Student: The target is a methyltransferase from Bacillales, possibly just one domain of it: MARKISLYVDVPAVGQTLNFLVPGSMKVGNIIDLIVKIIHEEFHGIQAKKRGLMLVDTKNKVILNKNFNCLELDIHDGSNLMLM

The starting binder is an antibody Fv: VH: DVQLQESGPGLVKPSQSLSLTCSVTGYSTSSYILYSWIRQFPGNKLEWMGYINGGGSTYFNPSLKSRFSITRDTSKNQFFLKLNSVTTEDTATYYCTRYIIFLPISFFWGQGTSVTVSS VL: DIQLTQTTSSLSASLGDRVTISCRASQDIYRYLNWYQQKPDGTVKLLIYYASNLKSGVPSRFTASGSGRDYSLAISNLEQEDIATYFCQQFDNYPWTFGGGTKLEIK

Structure prediction before any mutation:
Amino acid sequence: MARKISLYVDVPAVGQTLNFLVPGSMKVGNIIDLIVKIIHEEFHGIQAKKRGLMLVDTKNKVILNKNFNCLELDIHDGSNLMLM
Amino acid sequence: DVQLQESGPGLVKPSQSLSLTCSVTGYSTSSYILYSWIRQFPGNKLEWMGYINGGGSTYFNPSLKSRFSITRDTSKNQFFLKLNSVTTEDTATYYCTRYIIFLPISFFWGQGTSVTVSS
Amino acid sequence: DIQLTQTTSSLSASLGDRVTISCRASQDIYRYLNWYQQKPDGTVKLLIYYASNLKSGVPSRFTASGSGRDYSLAISNLEQEDIATYFCQQFDNYPWTFGGGTKLEIK
């Protein structure tokens, strides 16, 4: 059974770092869309951009390719990312 | 923040059915949101009873066998508990909850409603 | 079902003390564990999610740690408002299960 991967995502639009648990097989592009949808549902009144958003691995200073998943990108539990 | 409020009768006779309502602010139909019932027996033991997700799929704790069901009315922002053939052992405080499976901080509880099963 | 054991059912401590509450799972739960505070009036609050993350608004004197089967909640500088029952809960596998609770009283 594949465990979910724990990501700490800094979301400047909310002013918080949020802990997301996502399937390792979920493509980064889908993770971005999911985070935006959850932000709109949970942080009423926040207007997050829908276009041009990226997930950045802040430790390694790498923009994550939207067409790959966390397993393919070797992203592990506890990774610190930024949605920008 | 999401608010949840339980409502229903506080007293039910044995062998009857228990029905409770949970009203939720901003009821979402996203399939990754779980709307659940939890009960707390006298003596503090907690039992997670099961969920209905935003898409309408359900999971029920096997300990309740086929006596338990959860339904919803999304137009009223409500989901419901039904427990058939109750006994005094079903006396408990019943809580409804809402949880986003991808965001563990988003776990909210209602205030709870006390139900006594007695003749 | 995954069993969670809180071996201490009640604790008595003084204001300003530090206490630690333990929770042991019957199998590895991979940090899929929450801690809740239940006040005497029955209200339930999430304190700690995913083993060690403090929910916003919870005082920093609450900390938690653990992995595998063994998890703990620590409360430092105990205050009167900390009178409550503390529960652990796993969300690794359905059905979700709770520990038996630890009731904290302050002398």
């Amino acid at each position: 059974m594949a465990r979910k991967i724990s990501l700490y995502v800094d979301v400047p639009a909310v002013g918080q770092t949020l802990n997301f648990l996502v399937p390792g097989s979920m493509k980064v592009g889908n993770i971005i869309d999911l985070i935006v949808k959850i932000i709109h549902e949970e942080f009423h009144g926040i207007q997050a951009k829908k276009r041009g958003l990226m997930l950045v691995d802040t430790k390694n200073k790498v923009i994550l390719n939207k067409n790959f998943n966390c397993l393919e990108l070797d992203i592990h539990d506890g990774s610190n990312l930024m949605l920008m | 923040d999401v608010q949840l409020q339980e409502s229903g009768p506080g007293l039910v006779k044995p062998s009857q059915s228990l029905s409770l309502t949970c009203s939720v602010t901003g009821y979402s139909t996203s399939s990754y949101i779980l709307y659940s019932w939890i009960r707390q027996f006298p003596g503090n033991k907690l039992e997670w009873m099961g969920y209905i997700n935003g898409g309408g799929s359900t999971y029920f704790n096997p300990s309740l066998k086929s006596r338990f069901s959860i339904t919803r009315d999304t137009s009223k922002n409500q989901f419901f508990l039904k427990l058939n053939s109750v006994t005094t052992e079903d006396t408990a405080t019943y809580y409804c909850t809402r949880y986003i499976i991808f965001l563990p901080i988003s776990f909210f509880w209602g205030q709870g409603t006390s139900v006594t099963v007695s003749s | 079902d995954i069993q969670l054991t809180q071996t201490t059912s009640s604790l008595s401590a003084s204001l300003g003390d530090r206490v630690t509450i333990s929770c042991r799972a019957s199998q590895d739960i991979y940090r899929y564990l929450n801690w809740y505070q239940q006040k005497p009036d029955g209200t339930v609050k999430l304190l700690i999610y995913y083993a060690s993350n403090l929910k916003s608004g919870v005082p920093s004197r609450f900390t938690a740690s653990g992995s595998g089967r063994d998890y703990s909640l620590a409360i430092s500088n105990l205050e009167q408002e900390d009178i409550a029952t503390y529960f652990c809960q796993q969300f690794d596998n359905y059905p979700w299960t709770f520990g038996g609770g630890t009731k904290l009283e302050i002398k």

Where does it sit?

Tutor: The heavy chain meets a helical stretch of the target, including Leu34, Ile38, Glu41 and Glu42. Its CDR-H3 loop also reaches the strand carrying Phe20 and Leu21, while the light chain covers target strand residues such as Lys4, Tyr8 and Asn19. Numbering is sequential along each chain. All structures and binding effects here are computed and would need experimental confirmation.

Student: What happens to binding in the heavy-chain F107L mutant?

Tutor: It likely stays put. Neither side chain steadily touches the target from this CDR-H3 position. Heavy-chain Ser106 loses its hydrogen bond to target Glu42, and light-chain Tyr32 leaves target Leu21, at no evident cost. The edit isn't kept.

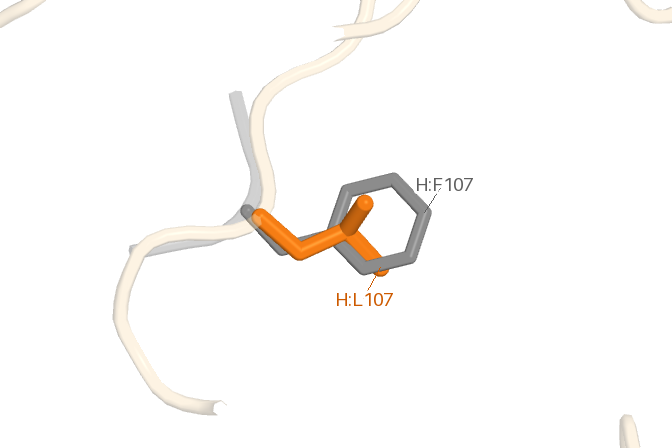
Heavy-chain F107L, old side chain gray and new orange, with no target residue (blue in other close-ups) near enough to draw. In every panel, a dashed line is a polar contact in that particular model; only those that persist from model to model count as bonds in the text.

Student: Does heavy-chain F102L with light-chain N53Q sacrifice binding strength?

Tutor: Yes, the predicted loss is large. Heavy-chain Phe102 nestles against target Pro23, Leu34 and Ile38, its backbone hydrogen-bonded to that of Leu21. Light-chain Asn53 touches and hydrogen-bonds to target Tyr8. Leucine may underfill that hydrophobic patch, but the mutant can't be placed reliably, and neither edit can be blamed alone.

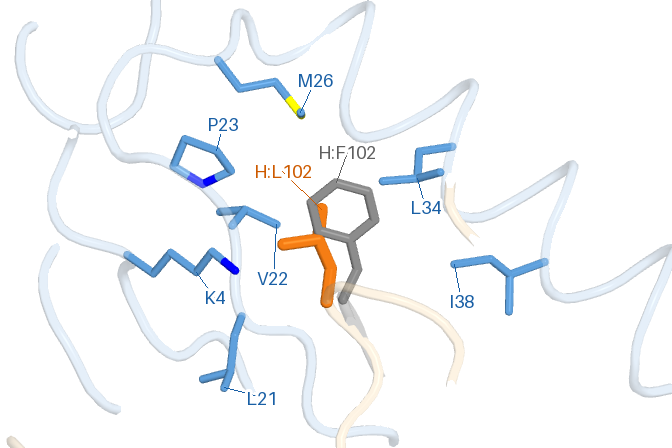
Heavy-chain F102L near target Leu21, Pro23, Leu34 and Ile38.

Student: After light-chain Y49N and Y50A, does binding go down?

Tutor: Yes, it is expected to. Light-chain Tyr49 rests on target Asn19, and its neighbor Tyr50 on target Ser6 and Leu21. The mutant's position is uncertain, though removing both rings probably costs packing across the strands.

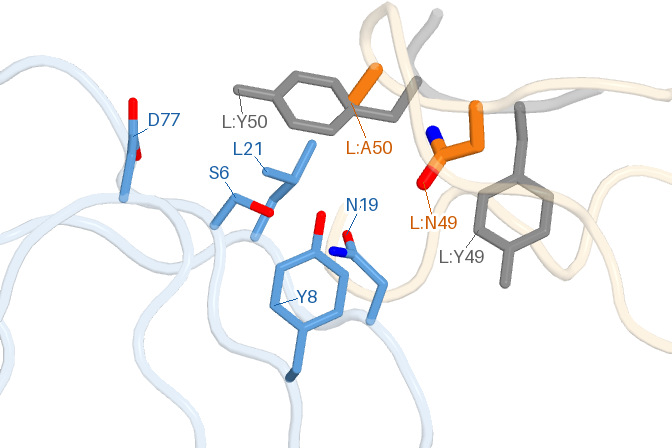
Light-chain Y49N and Y50A near target Ser6, Asn19 and Leu21.

Student: What happens with heavy-chain I101E?

Tutor: Binding likely goes up. In CDR-H3, Ile101 offers only a backbone hydrogen bond to target Lys4, whereas glutamate forms a salt bridge with it, a plausible source of the gain. Heavy-chain Phe102 also gains contact with that lysine, and light-chain Asn53 a hydrogen bond to target Asn19. This becomes the best design so far.

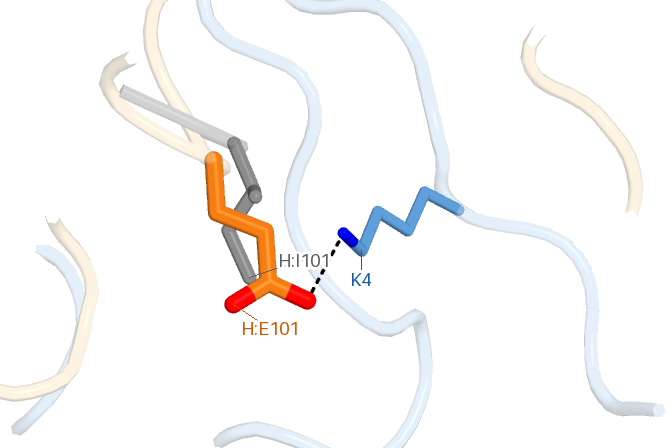
Heavy-chain I101E beside target Lys4.

Student: On that background, does heavy-chain Y32D sacrifice strength?

Tutor: Yes, predicted strength falls sharply. This CDR-H1 tyrosine lies along target Leu34, Lys37 and Ile38 and hydrogen-bonds to Glu41. No dependable arrangement emerges for the mutant, but aspartate presumably gives up that packing and brings negative charge near the glutamate.

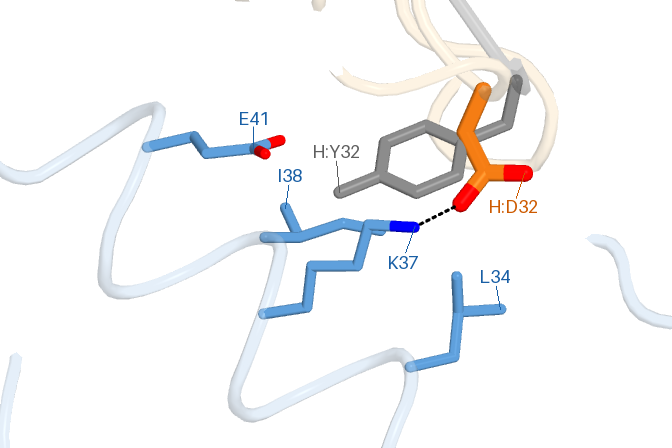
Heavy-chain Y32D near target Leu34, Lys37, Ile38 and Glu41.

Student: And after Y32D in the light chain, does binding drop?

Tutor: Yes, modelled binding drops. This CDR-L1 tyrosine leans on target Arg3 and Leu21 and hydrogen-bonds to the Lys4 backbone. Aspartate trades all that for a salt bridge with Arg3, apparently too little compensation for the ring.

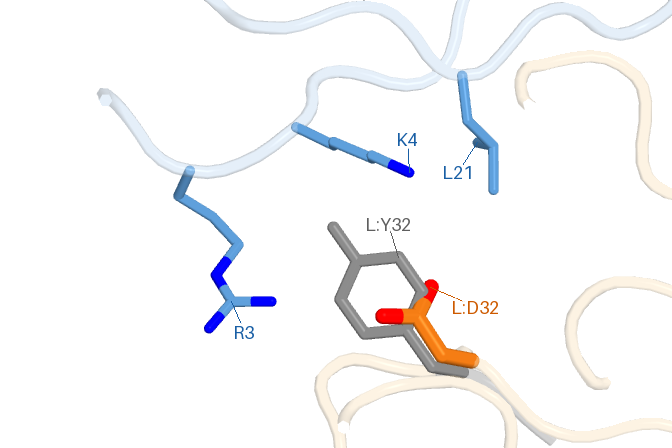
Light-chain Y32D near target Arg3, Lys4 and Leu21.

Student: What does heavy-chain Y99L do to binding?

Tutor: It likely goes down. Neither residue keeps steady contact with the target, so the contacts don't explain it. The tyrosine might support the shape of CDR-H3.

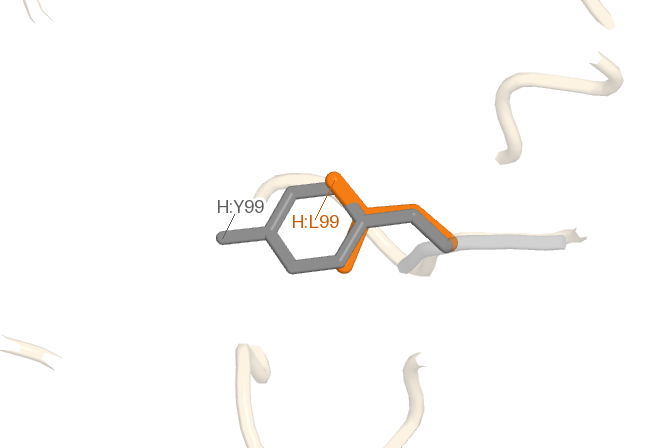
Heavy-chain Y99L, with no target residue close enough to draw.

Student: Does heavy-chain S30G cost strength?

Tutor: Yes, it is predicted to. Glycine removes the CDR-H1 hydroxyl that hydrogen-bonds to target Glu41, and may loosen the loop. Farther away, light-chain Tyr32 loses contact with target Leu21, and light-chain Asn53 loses its packing against target Tyr8 and its bond to Asn19.

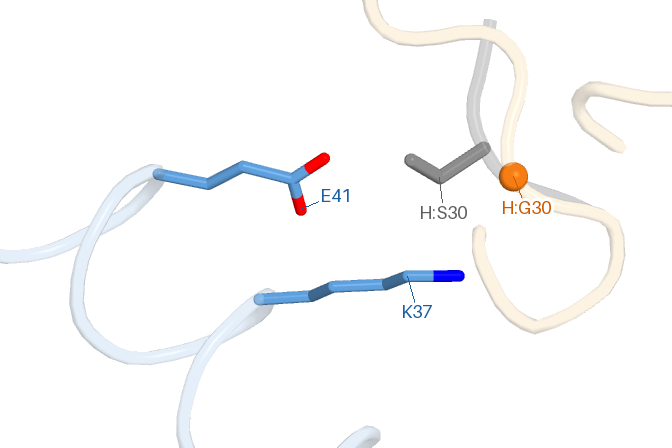
Heavy-chain S30G near target Lys37 and Glu41.

Student: After light-chain R31W, does binding weaken?

Tutor: Yes, computed binding weakens. Neither side chain steadily engages the target from this CDR-L1 position. Light-chain Asn53 loses its hydrogen bond to target Asn19, but the cause remains unclear.

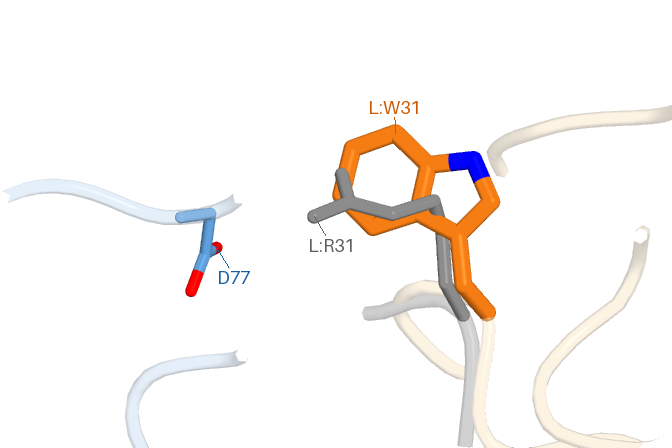
Light-chain R31W near target Asp77.

Student: What happens in the light-chain Y32F mutant?

Tutor: Binding likely holds level. Phenylalanine loses the hydrogen bond to the target's Lys4 backbone and the Arg3 contact, but sits against Lys4 and Leu21. That suggests the ring matters more than the hydroxyl. The best design so far still carries only heavy-chain I101E.

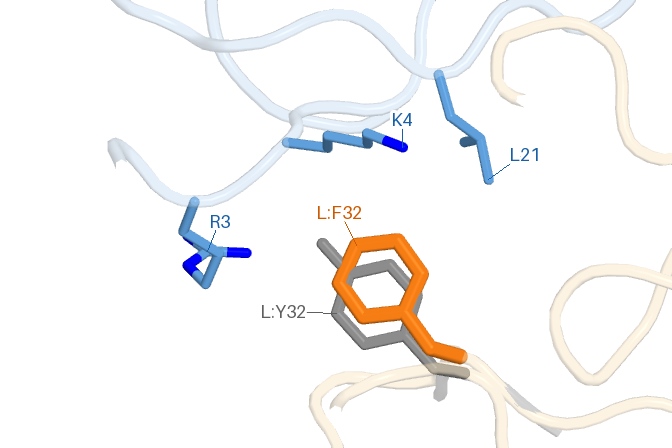
Light-chain Y32F near target Arg3, Lys4 and Leu21.

Student: Does heavy-chain Y32R sacrifice strength?

Tutor: Yes, a great deal in the prediction. Arginine forms a salt bridge with target Glu41 and still touches Ile38, but abandons Leu34 and Lys37. Heavy-chain Ser28 also loses its bond to target Glu41, and heavy-chain Glu101 its bridge to target Lys4, though heavy-chain Phe102 gains packing with target Leu21. With both charges faring badly here, the helix seems to favor an aromatic face.

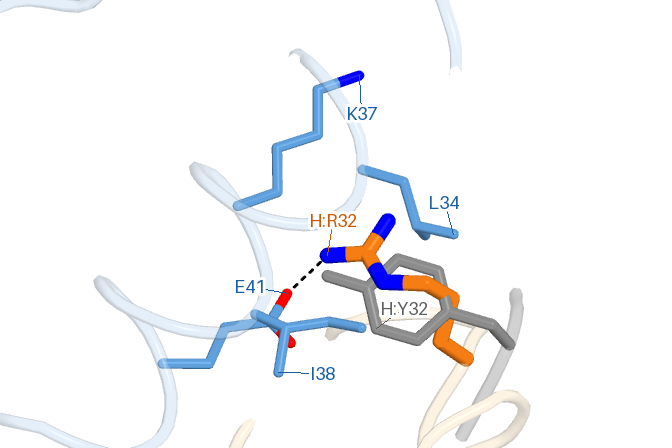
Heavy-chain Y32R near target Leu34, Lys37, Ile38 and Glu41.

Student: After light-chain Y32W, does binding go down?

Tutor: Yes, a decline is expected. Tryptophan touches only target Lys4, without the hydrogen bond or the Arg3 and Leu21 contacts. Considering aspartate and phenylalanine too, a single six-membered ring seems to fit best.

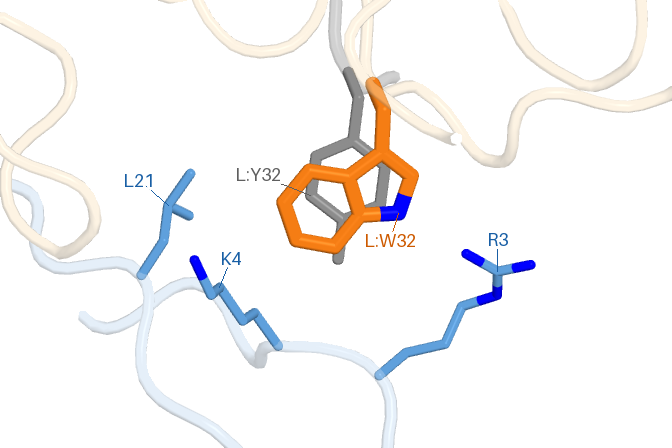
Light-chain Y32W near target Arg3, Lys4 and Leu21.

Student: What happens with heavy-chain S106E?

Tutor: Binding likely falls steeply. This CDR-H3 serine hydrogen-bonds to target Glu42. How the mutant would sit is unresolved, but a longer, negative side chain probably crowds and repels that glutamate.

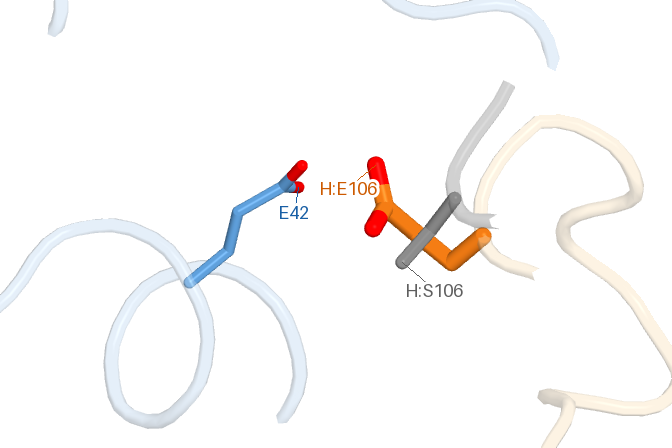
Heavy-chain S106E beside target Glu42.

Student: Does heavy-chain P104M give up strength?

Tutor: Yes, modelled strength decreases. Proline presses against target Leu21, while methionine finds no lasting contact. Proline's rigid ring may also help hold the CDR-H3 bend.

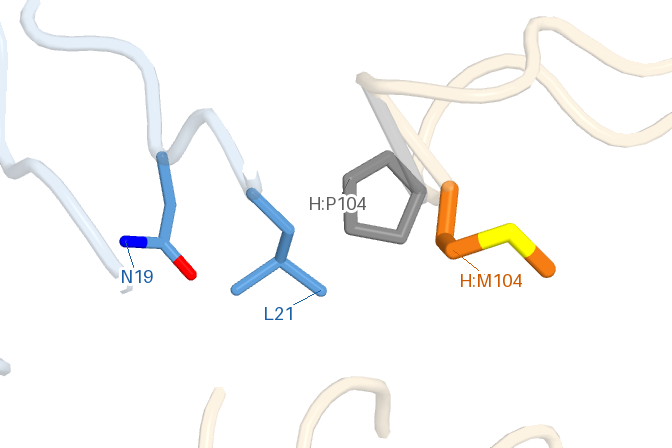
Heavy-chain P104M near target Asn19 and Leu21.

Student: After heavy-chain L103F with light-chain N53I, does binding drop?

Tutor: No, it is predicted to rise instead. Heavy-chain Leu103 touches target Phe20 and Ile38; phenylalanine keeps those and reaches Leu18, Asn19 and Glu42, spanning strand and helix. Heavy-chain Phe102 gains target Leu21, Val22 and Met26, although heavy-chain Tyr32 loses its bond to target Glu41.

Light-chain Ile53 gives up asparagine's hydrogen bonds and merely grazes target Ser6, Tyr8 and Asn19. Fuller hydrophobic packing could explain the gain, but neither edit is tested alone. Both join the best design so far.

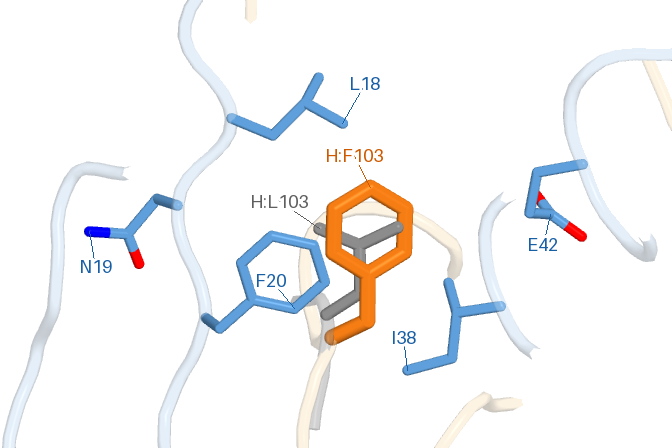
Heavy-chain L103F near target Leu18, Asn19, Phe20, Ile38 and Glu42.

Student: What happens when heavy-chain I100N is added?

Tutor: Binding likely goes up a lot. In CDR-H3, isoleucine lies against target Ile38 and Glu42, whereas asparagine hydrogen-bonds to Glu42. An amide probably suits that carboxylate better than a hydrocarbon does.

Heavy-chain Tyr32 now touches target Glu41 and regains its bond to it, and heavy-chain Glu101 adds a backbone hydrogen bond to target Lys4. Some packing goes, between heavy-chain Phe102 and target Leu21 and Val22, and between light-chain Tyr32 and target Lys4. The edit is kept.

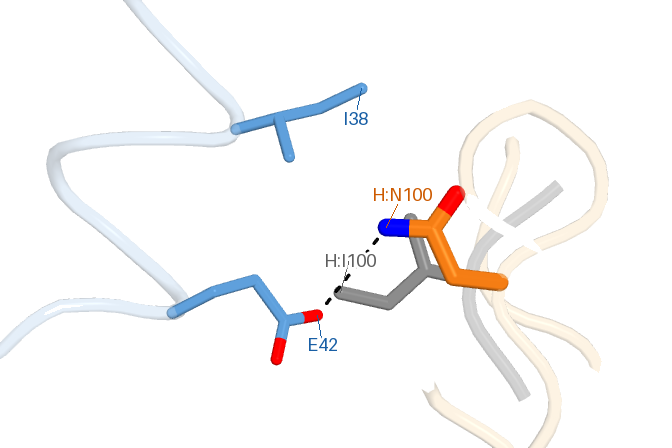
Heavy-chain I100N near target Ile38 and Glu42.

Student: Which design is best overall?

Tutor: The one with heavy-chain I100N, I101E and L103F plus light-chain N53I. Its interface is confidently modelled, and its predicted binding is far better than the start's: VH: DVQLQESGPGLVKPSQSLSLTCSVTGYSTSSYILYSWIRQFPGNKLEWMGYINGGGSTYFNPSLKSRFSITRDTSKNQFFLKLNSVTTEDTATYYCTRYNEFFPISFFWGQGTSVTVSS VL: DIQLTQTTSSLSASLGDRVTISCRASQDIYRYLNWYQQKPDGTVKLLIYYASILKSGVPSRFTASGSGRDYSLAISNLEQEDIATYFCQQFDNYPWTFGGGTKLEIK

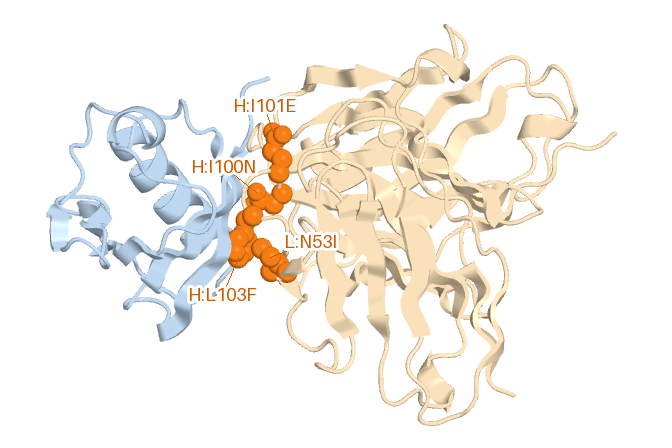
The final complex, with the target pale blue, the binder pale orange and the changed side chains as orange spheres.

Student: So what does this target want from a binder?

Tutor: The predictions favor aromatic rings on its hydrophobic surface: heavy-chain Tyr32 along the helix and, judging from paired edits, heavy-chain Phe102 and Phe103 between helix and strand, with light-chain Tyr49 and Tyr50 over the strands. They also favor keeping heavy-chain Pro104, and tyrosine or phenylalanine at light-chain position 32.

The target's charges are best met by complementary partners: small hydrogen-bond donors at heavy-chain positions 30, 100 and 106 for target Glu41 and Glu42, and heavy-chain Glu101 for target Lys4.

The predictions argue against placing acids beside those target glutamates, trading a well-packed ring for a salt bridge, or enlarging light-chain Tyr32. Even residues without steady target contact, such as heavy-chain Tyr99 and light-chain Arg31, can be costly to replace.